# Minibinder variants against a transposase HTH domain protein

The target is the transposase IS30-like HTH domain-containing protein from Flavobacteriaceae.

Target sequence: MVRKKNRRLTLKERVQIETLLQQNKTKAYIAKTLNRSRSTITREVNKWVQSHKDTYAAELANWNAKDNDLNKRNTDKISIHKKLRMYVFKGLLSQWTPKQIAGKIKLEYPNDPIMSISHESIYRYIYTKSQASLNKNSSNY

Starting binder sequence: SSSFSREMRIFDRFLFKILAVEFGDPDFIKVYDKVKNKKNVSDEELRKARDAAYKALEREMAK

Modelled complex:
Amino acid sequence: MVRKKNRRLTLKERVQIETLLQQNKTKAYIAKTLNRSRSTITREVNKWVQSHKDTYAAELANWNAKDNDLNKRNTDKISIHKKLRMYVFKGLLSQWTPKQIAGKIKLEYPNDPIMSISHESIYRYIYTKSQASLNKNSSNY
Amino acid sequence: SSSFSREMRIFDRFLFKILAVEFGDPDFIKVYDKVKNKKNVSDEELRKARDAAYKALEREMAK
């Protein structure tokens, strides 16, 4: 018997969570379907979905779970360098994935060490900014 | 596929939030407020929001 209580959710399981939420299934239904505890599914979904307009994205949630160290560098490259930041934002607004942005910037700026970024750093930036905004609303007073 | 398309919509929502809340662009805040509370956003509304976000980004770049 696999020990289920402490096992991380897999990407496959996170895709199932995403699909079942799109079908308007309850967290209890999802937990039963995945053979996971209700608290595991509730905690996972509530991390990302805090209002009716929020959406669970399996790939982003999976990336965040793989990053066991959420310690932000006090200075992140996207926040420091305006040219890099603008390139990343333009790519995201143009519906490029972080992986496409990281690949395209390397082709366009092969000799500029500032104009380089990993897709992991782009995901971290987005997540960090989203969480900082939420925390400011609840903790600043 | 459909998972990829939903991921891109999630990035739009995060990026819109950054432009409205963190950078405080007043022209984009009006647009953001219209879409942040909508249960269903049409493709045209989303396209308009992205265009407004791009203009807000250009204003931020000029600072």
């Amino acid at each position: 018997m696999v020990r289920k209580k402490n096992r991380r959710l897999t990407l496959k399981e996170r895709v199932q969570i995403e699909t079942l939420l799109q079908q308007n299934k309850t967290k209890a239904y999802i937990a039963k379907t995945l053979n996971r505890s209700r608290s595991t599914i509730t905690r996972e979904v509530n991390k990302w979905v805090q209002s009716h307009k929020d959406t669970y994205a399996a790939e982003l949630a999976n990336w965040n779970a793989k990053d066991n160290d959420l310690n932000k560098r006090n200075t992140d490259k996207i926040s420091i360098h305006k040219k890099l930041r603008m390139y990343v934002f333009k790519g995201l607004l143009s519906q490029w994935t972080p992986k496409q942005i990281a690949g395209k910037i390397k082709l366009e700026y092969p000799n500029d060490p500032i104009m380089s970024i990993s897709h992991e750093s782009i995901y971290r930036y987005i997540y960090t900014k989203s969480q900082a905004s939420l925390n400011k609303n609840s903790s600043n007073y | 596929s459909s998972s990829f398309s939903r991921e891109m919509r999630i990035f739009d929502r995060f990026l819109f939030k950054i432009l409205a809340v963190e950078f405080g662009d007043p022209d984009f805040i009006k647009v953001y407020d219209k879409v942040k509370n909508k249960k269903n956003v049409s493709d045209e509304e989303l396209r308009k929001a992205r265009d407004a976000a791009y203009k807000a980004l250009e204003r931020e770049m000029a600072k």

Every structure and outcome here comes from computational prediction, and none is measured.

## 1. p.Glu7His

Of the starting design and the p.Glu7His variant, neither is the clearly better predicted binder. Glu7, in binder helix 1, has no stable partner, and histidine only grazes target Glu18, Ala58 and Glu59. The starting design remains the current lead.

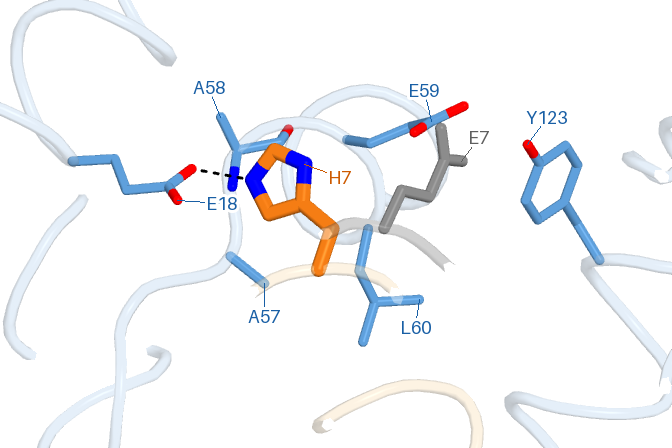
p.Glu7His, with the old side chain gray, the new one orange, and target residues including Glu18, Ala58 and Glu59 blue. Each close-up shows one of several predicted models, with close polar atoms joined by dashes; the discussion ignores those that don't recur across predictions.

## 2. p.Phe4Ile

Once p.Phe4Ile is introduced, the modelled interaction persists essentially unaltered. Neither hydrophobic side chain at this binder loop position makes lasting contact with the target, and Phe4 stays.

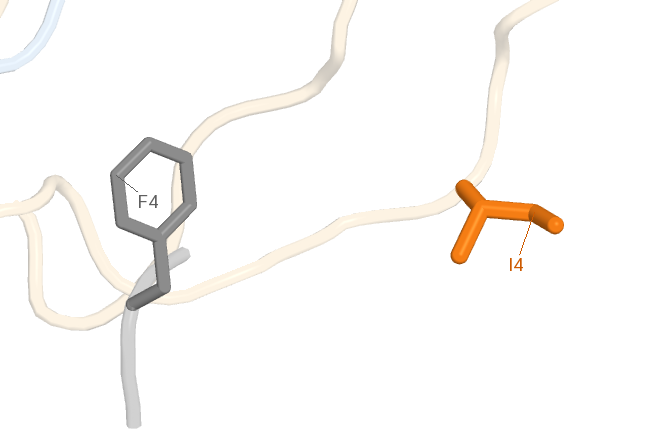
p.Phe4Ile, with the old binder overlaid on the new pose and no target residue close enough to draw.

## 3. p.Arg6Tyr/p.Arg13His

The predicted outcome of p.Arg6Tyr/p.Arg13His is a complex of about the same stability. In binder helix 1, Arg6 only brushes target Glu18, whereas tyrosine hydrogen-bonds to it and rests against target Glu59. His13, however, gives up arginine's salt bridge to target Asp54. Gain and loss may cancel, and neither mutation is kept.

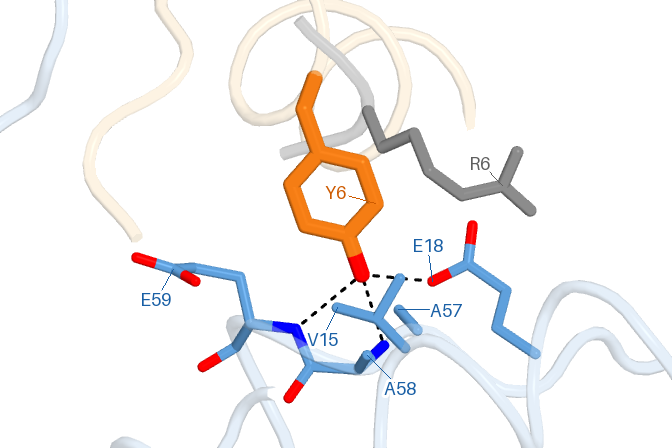
p.Arg6Tyr in overlay, beside target Glu18 and Glu59.

## 4. p.Ser1Met

With p.Ser1Met, computed binding stays put. The binder's first residue does not engage the target as serine or methionine, so the added hydrophobic surface has no evident partner. The current lead stands.

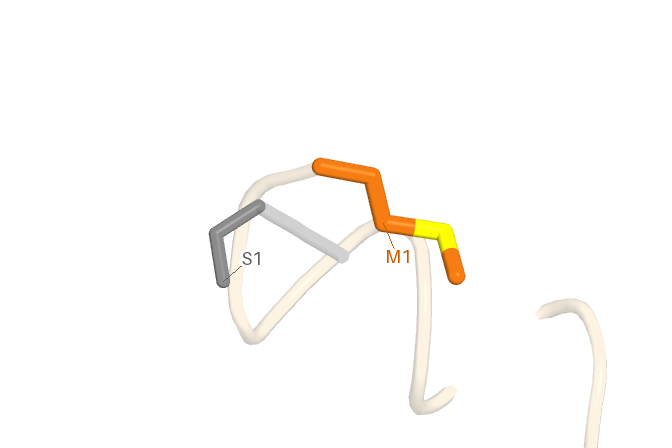
p.Ser1Met, with no target residue near enough to show.

## 5. p.Phe11Trp/p.Arg50Ala

In this binder, p.Phe11Trp/p.Arg50Ala reduces predicted binding and is dropped. Binder Phe11 sits among target Leu92, Pro98, Tyr123 and Ile126, while Arg50, in binder helix 3, meets target Gln95. The variant cannot be placed reliably, so its contacts are unknown. Crowding by tryptophan or loss of arginine's reach could be responsible.

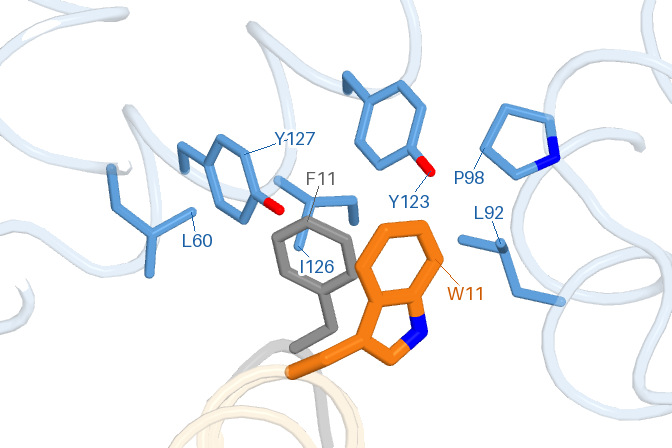
p.Phe11Trp among target Leu92, Pro98, Tyr123 and Ile126.

## 6. p.Met61Phe

Against the current lead, p.Met61Phe is predicted to be weaker. Met61, in binder helix 3, lies against target Lys82, Met86 and Lys90 and makes a backbone hydrogen bond to Lys82. Phenylalanine retains only Met86, perhaps because a rigid ring follows this surface less well than a flexible chain. Met61 stays.

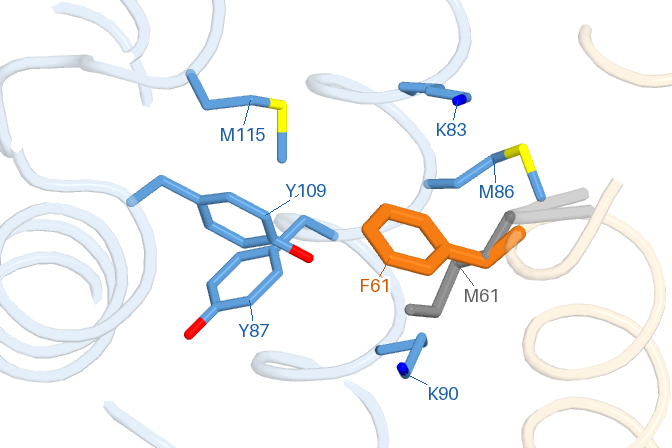
p.Met61Phe in overlay, near target Met86 and Lys90.

## 7. p.Leu15Phe/p.Phe23Ala

Between the current lead and p.Leu15Phe/p.Phe23Ala, the better predicted binder is the current lead. In binder helix 1, Leu15 covers target Phe89, Leu92 and Leu93, and Phe23 also touches Phe89. The variant enlarges one side chain and truncates the other on this hydrophobic patch, but yields no trustworthy pose to show which matters.

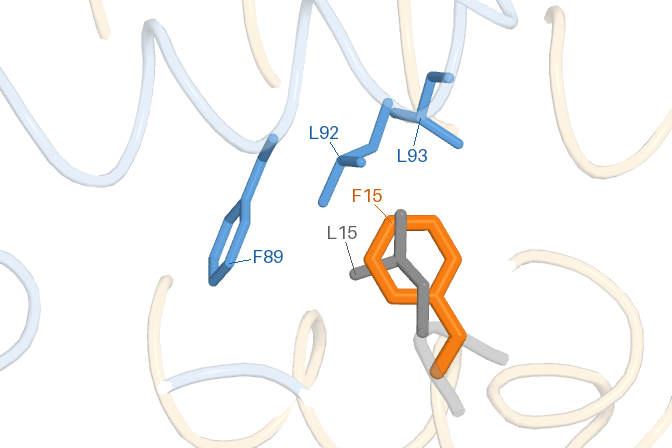
p.Leu15Phe with target Phe89, Leu92 and Leu93.

## 8. p.Phe23Ser

Once p.Phe23Ser is introduced, the modelled interaction weakens. Small, polar serine loses the ring's contact with target Phe89. That aromatic pairing therefore appears useful, and its removal may also contribute to the result of variant 7. Binder Phe23 is retained.

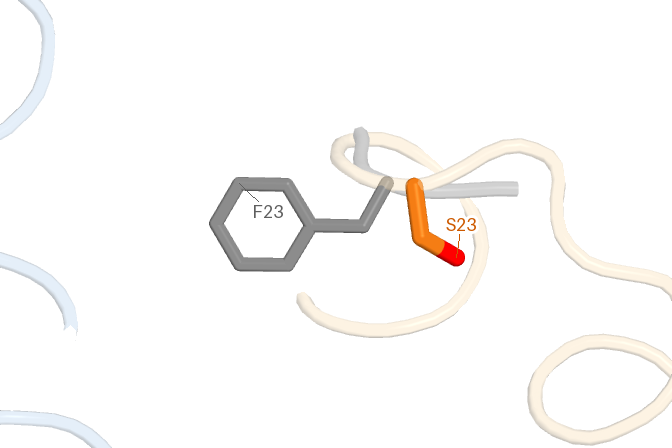
p.Phe23Ser in overlay, with no target residue close enough to draw.

## 9. p.Met8Leu

The computed outcome of p.Met8Leu is an essentially unchanged complex. Binder Met8 has no consistent partner, while leucine reaches target Gln95. Elsewhere, small gains come with binder Phe14 losing target Ile126 and binder Glu7 nearing the like-charged target Glu59. These shifts may offset one another, and the mutation is not kept.

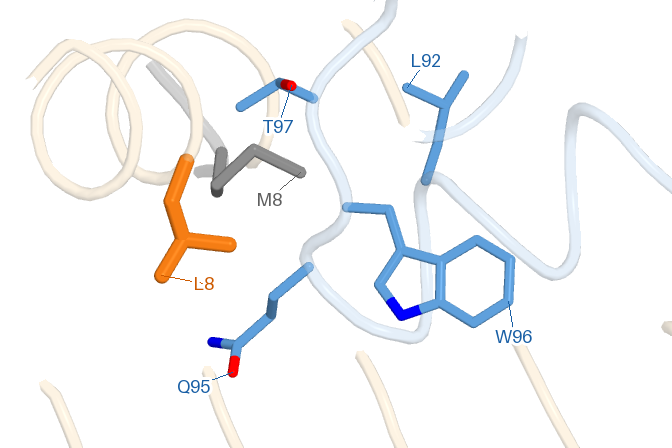
p.Met8Leu near target Leu92 and Gln95.

## 10. p.Tyr54Met

With p.Tyr54Met, predicted binding goes up. Both residues, in binder helix 3, lie against target Lys90 and Leu93, so their partners alone do not explain the gain. Slimmer methionine may let the helices settle differently: binder Arg50 now meets target Leu93, and binder Arg6 forms a salt bridge with target Glu18. This variant becomes the current lead.

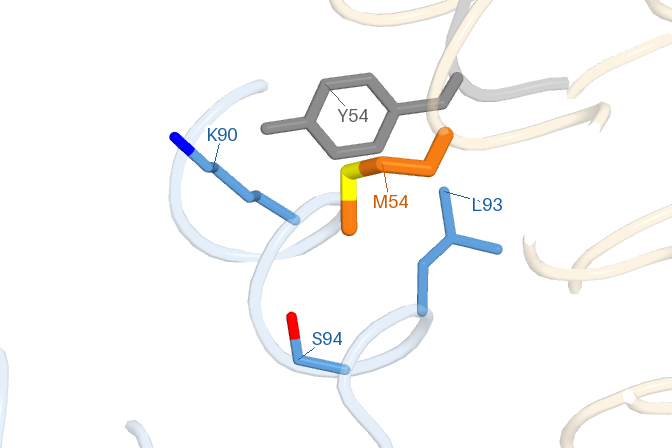
p.Tyr54Met beside target Lys90, Leu93 and Ser94.

## 11. p.Phe11Leu/p.Leu19Met

In this binder, p.Phe11Leu/p.Leu19Met boosts predicted binding. Binder Leu11 keeps target Pro98 and Tyr123 and trades Ile126 for Leu60. Binder Met19 touches target Phe89 and Leu93, as leucine does. Binder Ile10 and Ile18 also gain target Leu60 and Tyr125, respectively, suggesting that helix 1 seats better. Neither mutation can be credited alone, and both are carried forward.

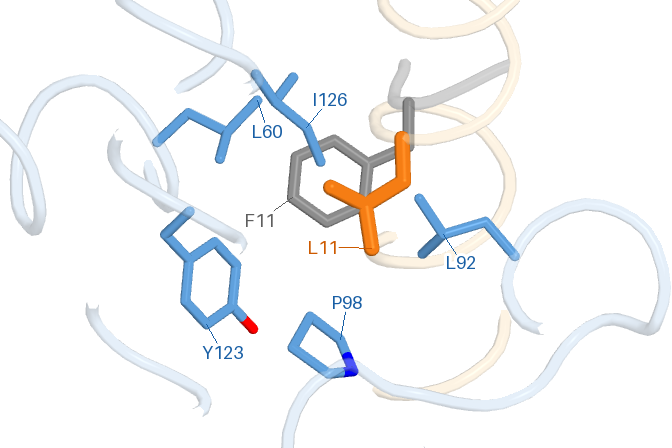
p.Phe11Leu among target Leu60, Pro98 and Tyr123.

## 12. p.Leu15Phe/p.Ile18Leu

Compared with the current lead, p.Leu15Phe/p.Ile18Leu is predicted to be far weaker and is set aside. Binder Phe15 keeps target Phe89, Leu92 and Leu93, while binder Leu18 keeps target Tyr125, Ile126 and Lys129 and adds Phe89. No lost contact explains the drop. A poorer match of shape in the middle of the interface is plausible.

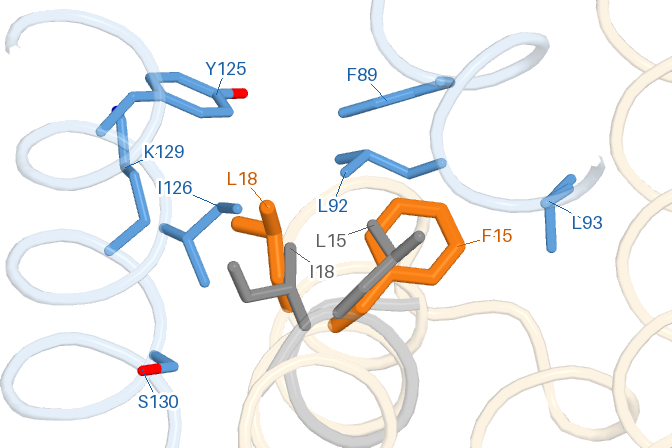
p.Leu15Phe/p.Ile18Leu with target Phe89, Leu92, Leu93, Ile126 and Lys129.

## 13. p.Asp12Leu

Of the current lead and p.Asp12Leu, the better predicted binder is the variant, by a wide margin. Asp12, in binder helix 1, only skims target Leu92, whereas leucine settles against target Leu93. This probably replaces a charge that is costly to bury with a side chain suited to the hydrophobic patch. Binder Met8 also gains target Leu92, and binder Arg50 hydrogen-bonds to the backbone of target Leu93. The variant becomes the current lead.

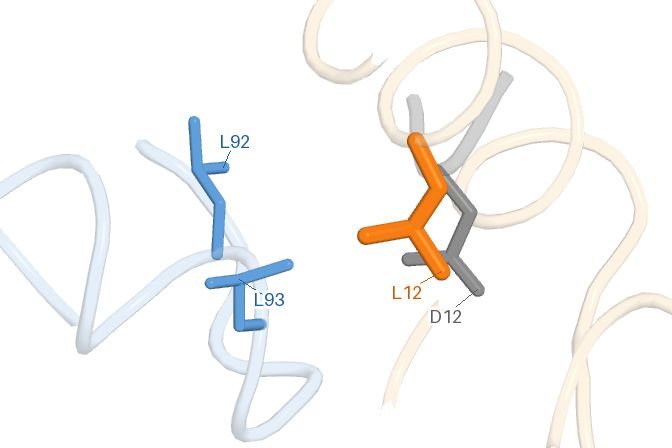
p.Asp12Leu beside target Leu92 and Leu93.

## 14. p.Lys17Glu/p.Ile18Phe

Once p.Lys17Glu/p.Ile18Phe is introduced, the modelled interaction weakens sharply. Binder position 17 reverses charge and exchanges a faint contact with target Ser133 for contact with Leu134. Binder Phe18 keeps target Lys129 and gains Phe89, but loses Ile126 and Ser130. The ring may fit poorly in isoleucine's place, though the charge reversal could also contribute. Neither is kept.

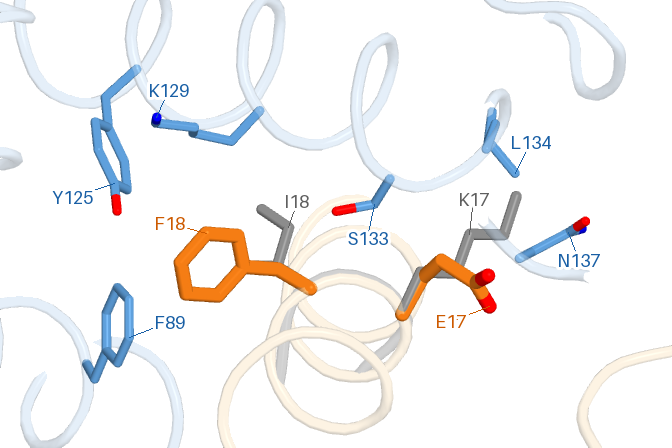
p.Lys17Glu/p.Ile18Phe in overlay, near target Phe89, Lys129, Ser133 and Leu134.

## 15. p.Met8Leu

On the present background, p.Met8Leu leaves the predicted stability of the complex about the same. Binder Met8 now touches target Leu92 and Gln95, and leucine holds only Gln95. Binder Glu7 and Glu22 pick up target Tyr123 and Arg85, respectively, perhaps compensating. Met8 stays.

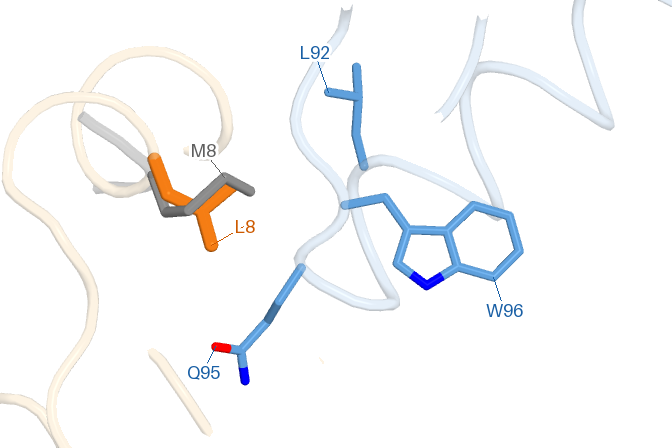
p.Met8Leu with target Leu92, Gln95 and Trp96.

## 16. p.Phe14Tyr

With p.Phe14Tyr, computed binding holds roughly level. Binder Phe14 rests on target Ile126, Tyr127 and Ser130. Tyrosine loses Tyr127, reaches target His52 and Leu60, and hydrogen-bonds to target Trp48. That bond may only repay the cost of taking a hydroxyl out of water, and binder Leu57 also loses target Met86. The current lead stands.

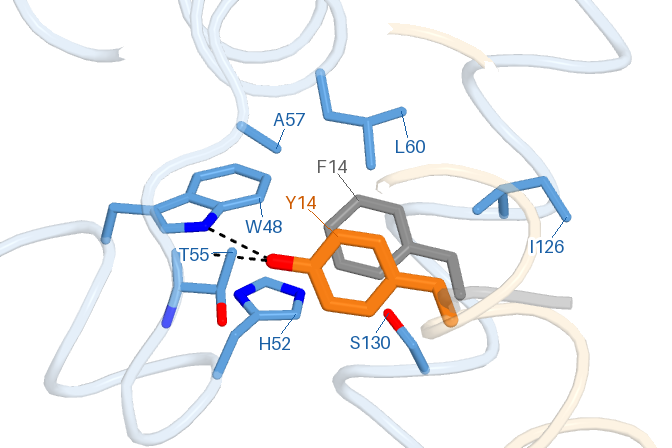
p.Phe14Tyr in overlay, among target Trp48, His52, Leu60 and Ile126.

## 17. p.Leu11Val/p.Leu57Met

In this binder, p.Leu11Val/p.Leu57Met lowers predicted binding. The shorter binder Val11 touches target Leu92 instead of Pro98 and Tyr123. Binder Met57 keeps leucine's partners, target Met86, Phe89, Lys90 and Leu93, but binder Met54 loses Lys90. Reduced reach at position 11 is a plausible cause, although it is not isolated. Both mutations are dropped.

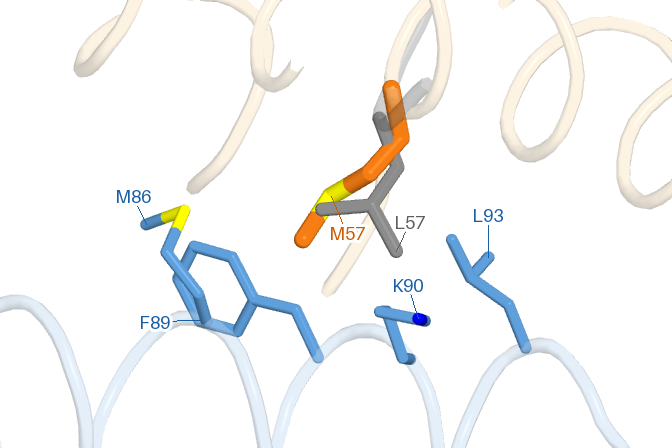
p.Leu57Met in overlay, against target Met86, Phe89, Lys90 and Leu93.

## 18. p.Ile18Leu

Relative to the current lead, p.Ile18Leu is predicted to be weaker and is not kept. Leucine retains target Ile126 and Lys129 but swaps Ser130 for Tyr125, and binder Met8 loses target Leu92. Since the two side chains are isomers, branching seems to matter. The larger drop in variant 12 suggests an added cost from binder Phe15, though the backgrounds differ.

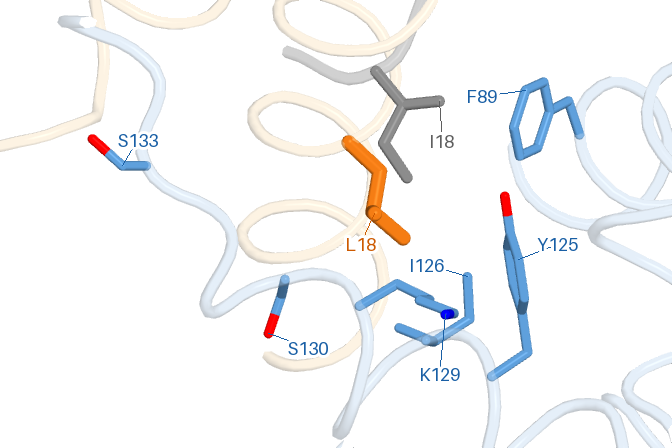
p.Ile18Leu near target Tyr125, Ile126, Lys129 and Ser130.

## The final design and what the target favors

The best design overall is variant 13, carrying p.Phe11Leu/p.Asp12Leu/p.Leu19Met/p.Tyr54Met. It is predicted to bind far better than the start, with a confidently modelled interface.

Final binder sequence: SSSFSREMRILLRFLFKIMAVEFGDPDFIKVYDKVKNKKNVSDEELRKARDAAMKALEREMAK

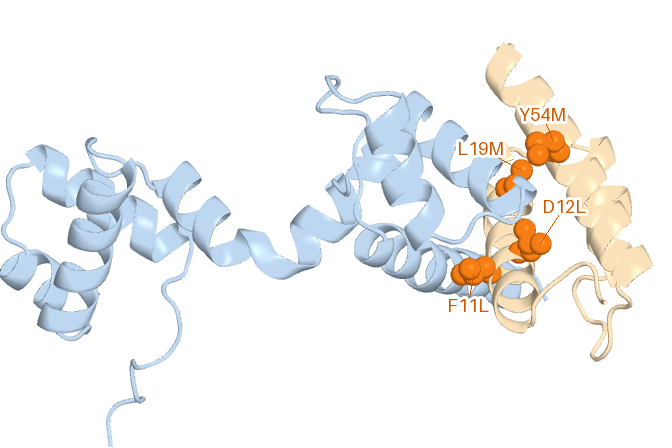
The final complex, with the target pale blue, the binder pale orange and side chains that differ from the start as orange spheres.

The predictions favor hydrophobic cover over target Met86, Phe89, Leu92 and Leu93. Binder helix 1 supplies Leu12, Leu15, Met19 and Phe23, and helix 3 adds Ala53, Met54, Leu57 and Met61. Single mutations support leucine over aspartate at 12 most strongly, along with phenylalanine over serine at 23 and flexible methionine over the aromatic rings tried at 54 and 61.

Toward target Pro98, Tyr123, Ile126 and Ser130, the predictions favor isoleucine at binder position 18 and accept phenylalanine or tyrosine at 14. Leucine appears to be the preferred size at 11 and 15, though that evidence comes from paired mutations. Polar contacts border this core in the model, including binder Arg50 with the backbone of target Leu93 and binder Glu22 with target Lys129.

The substitutions tried at binder positions 1, 4, 7 and 8 make little predicted difference. The predictions argue against aspartate beside the target's leucine patch, removing the ring at 23, reshaping Ile18 and, less certainly, adding bulk at 11 or 15 or shortening 11 to valine.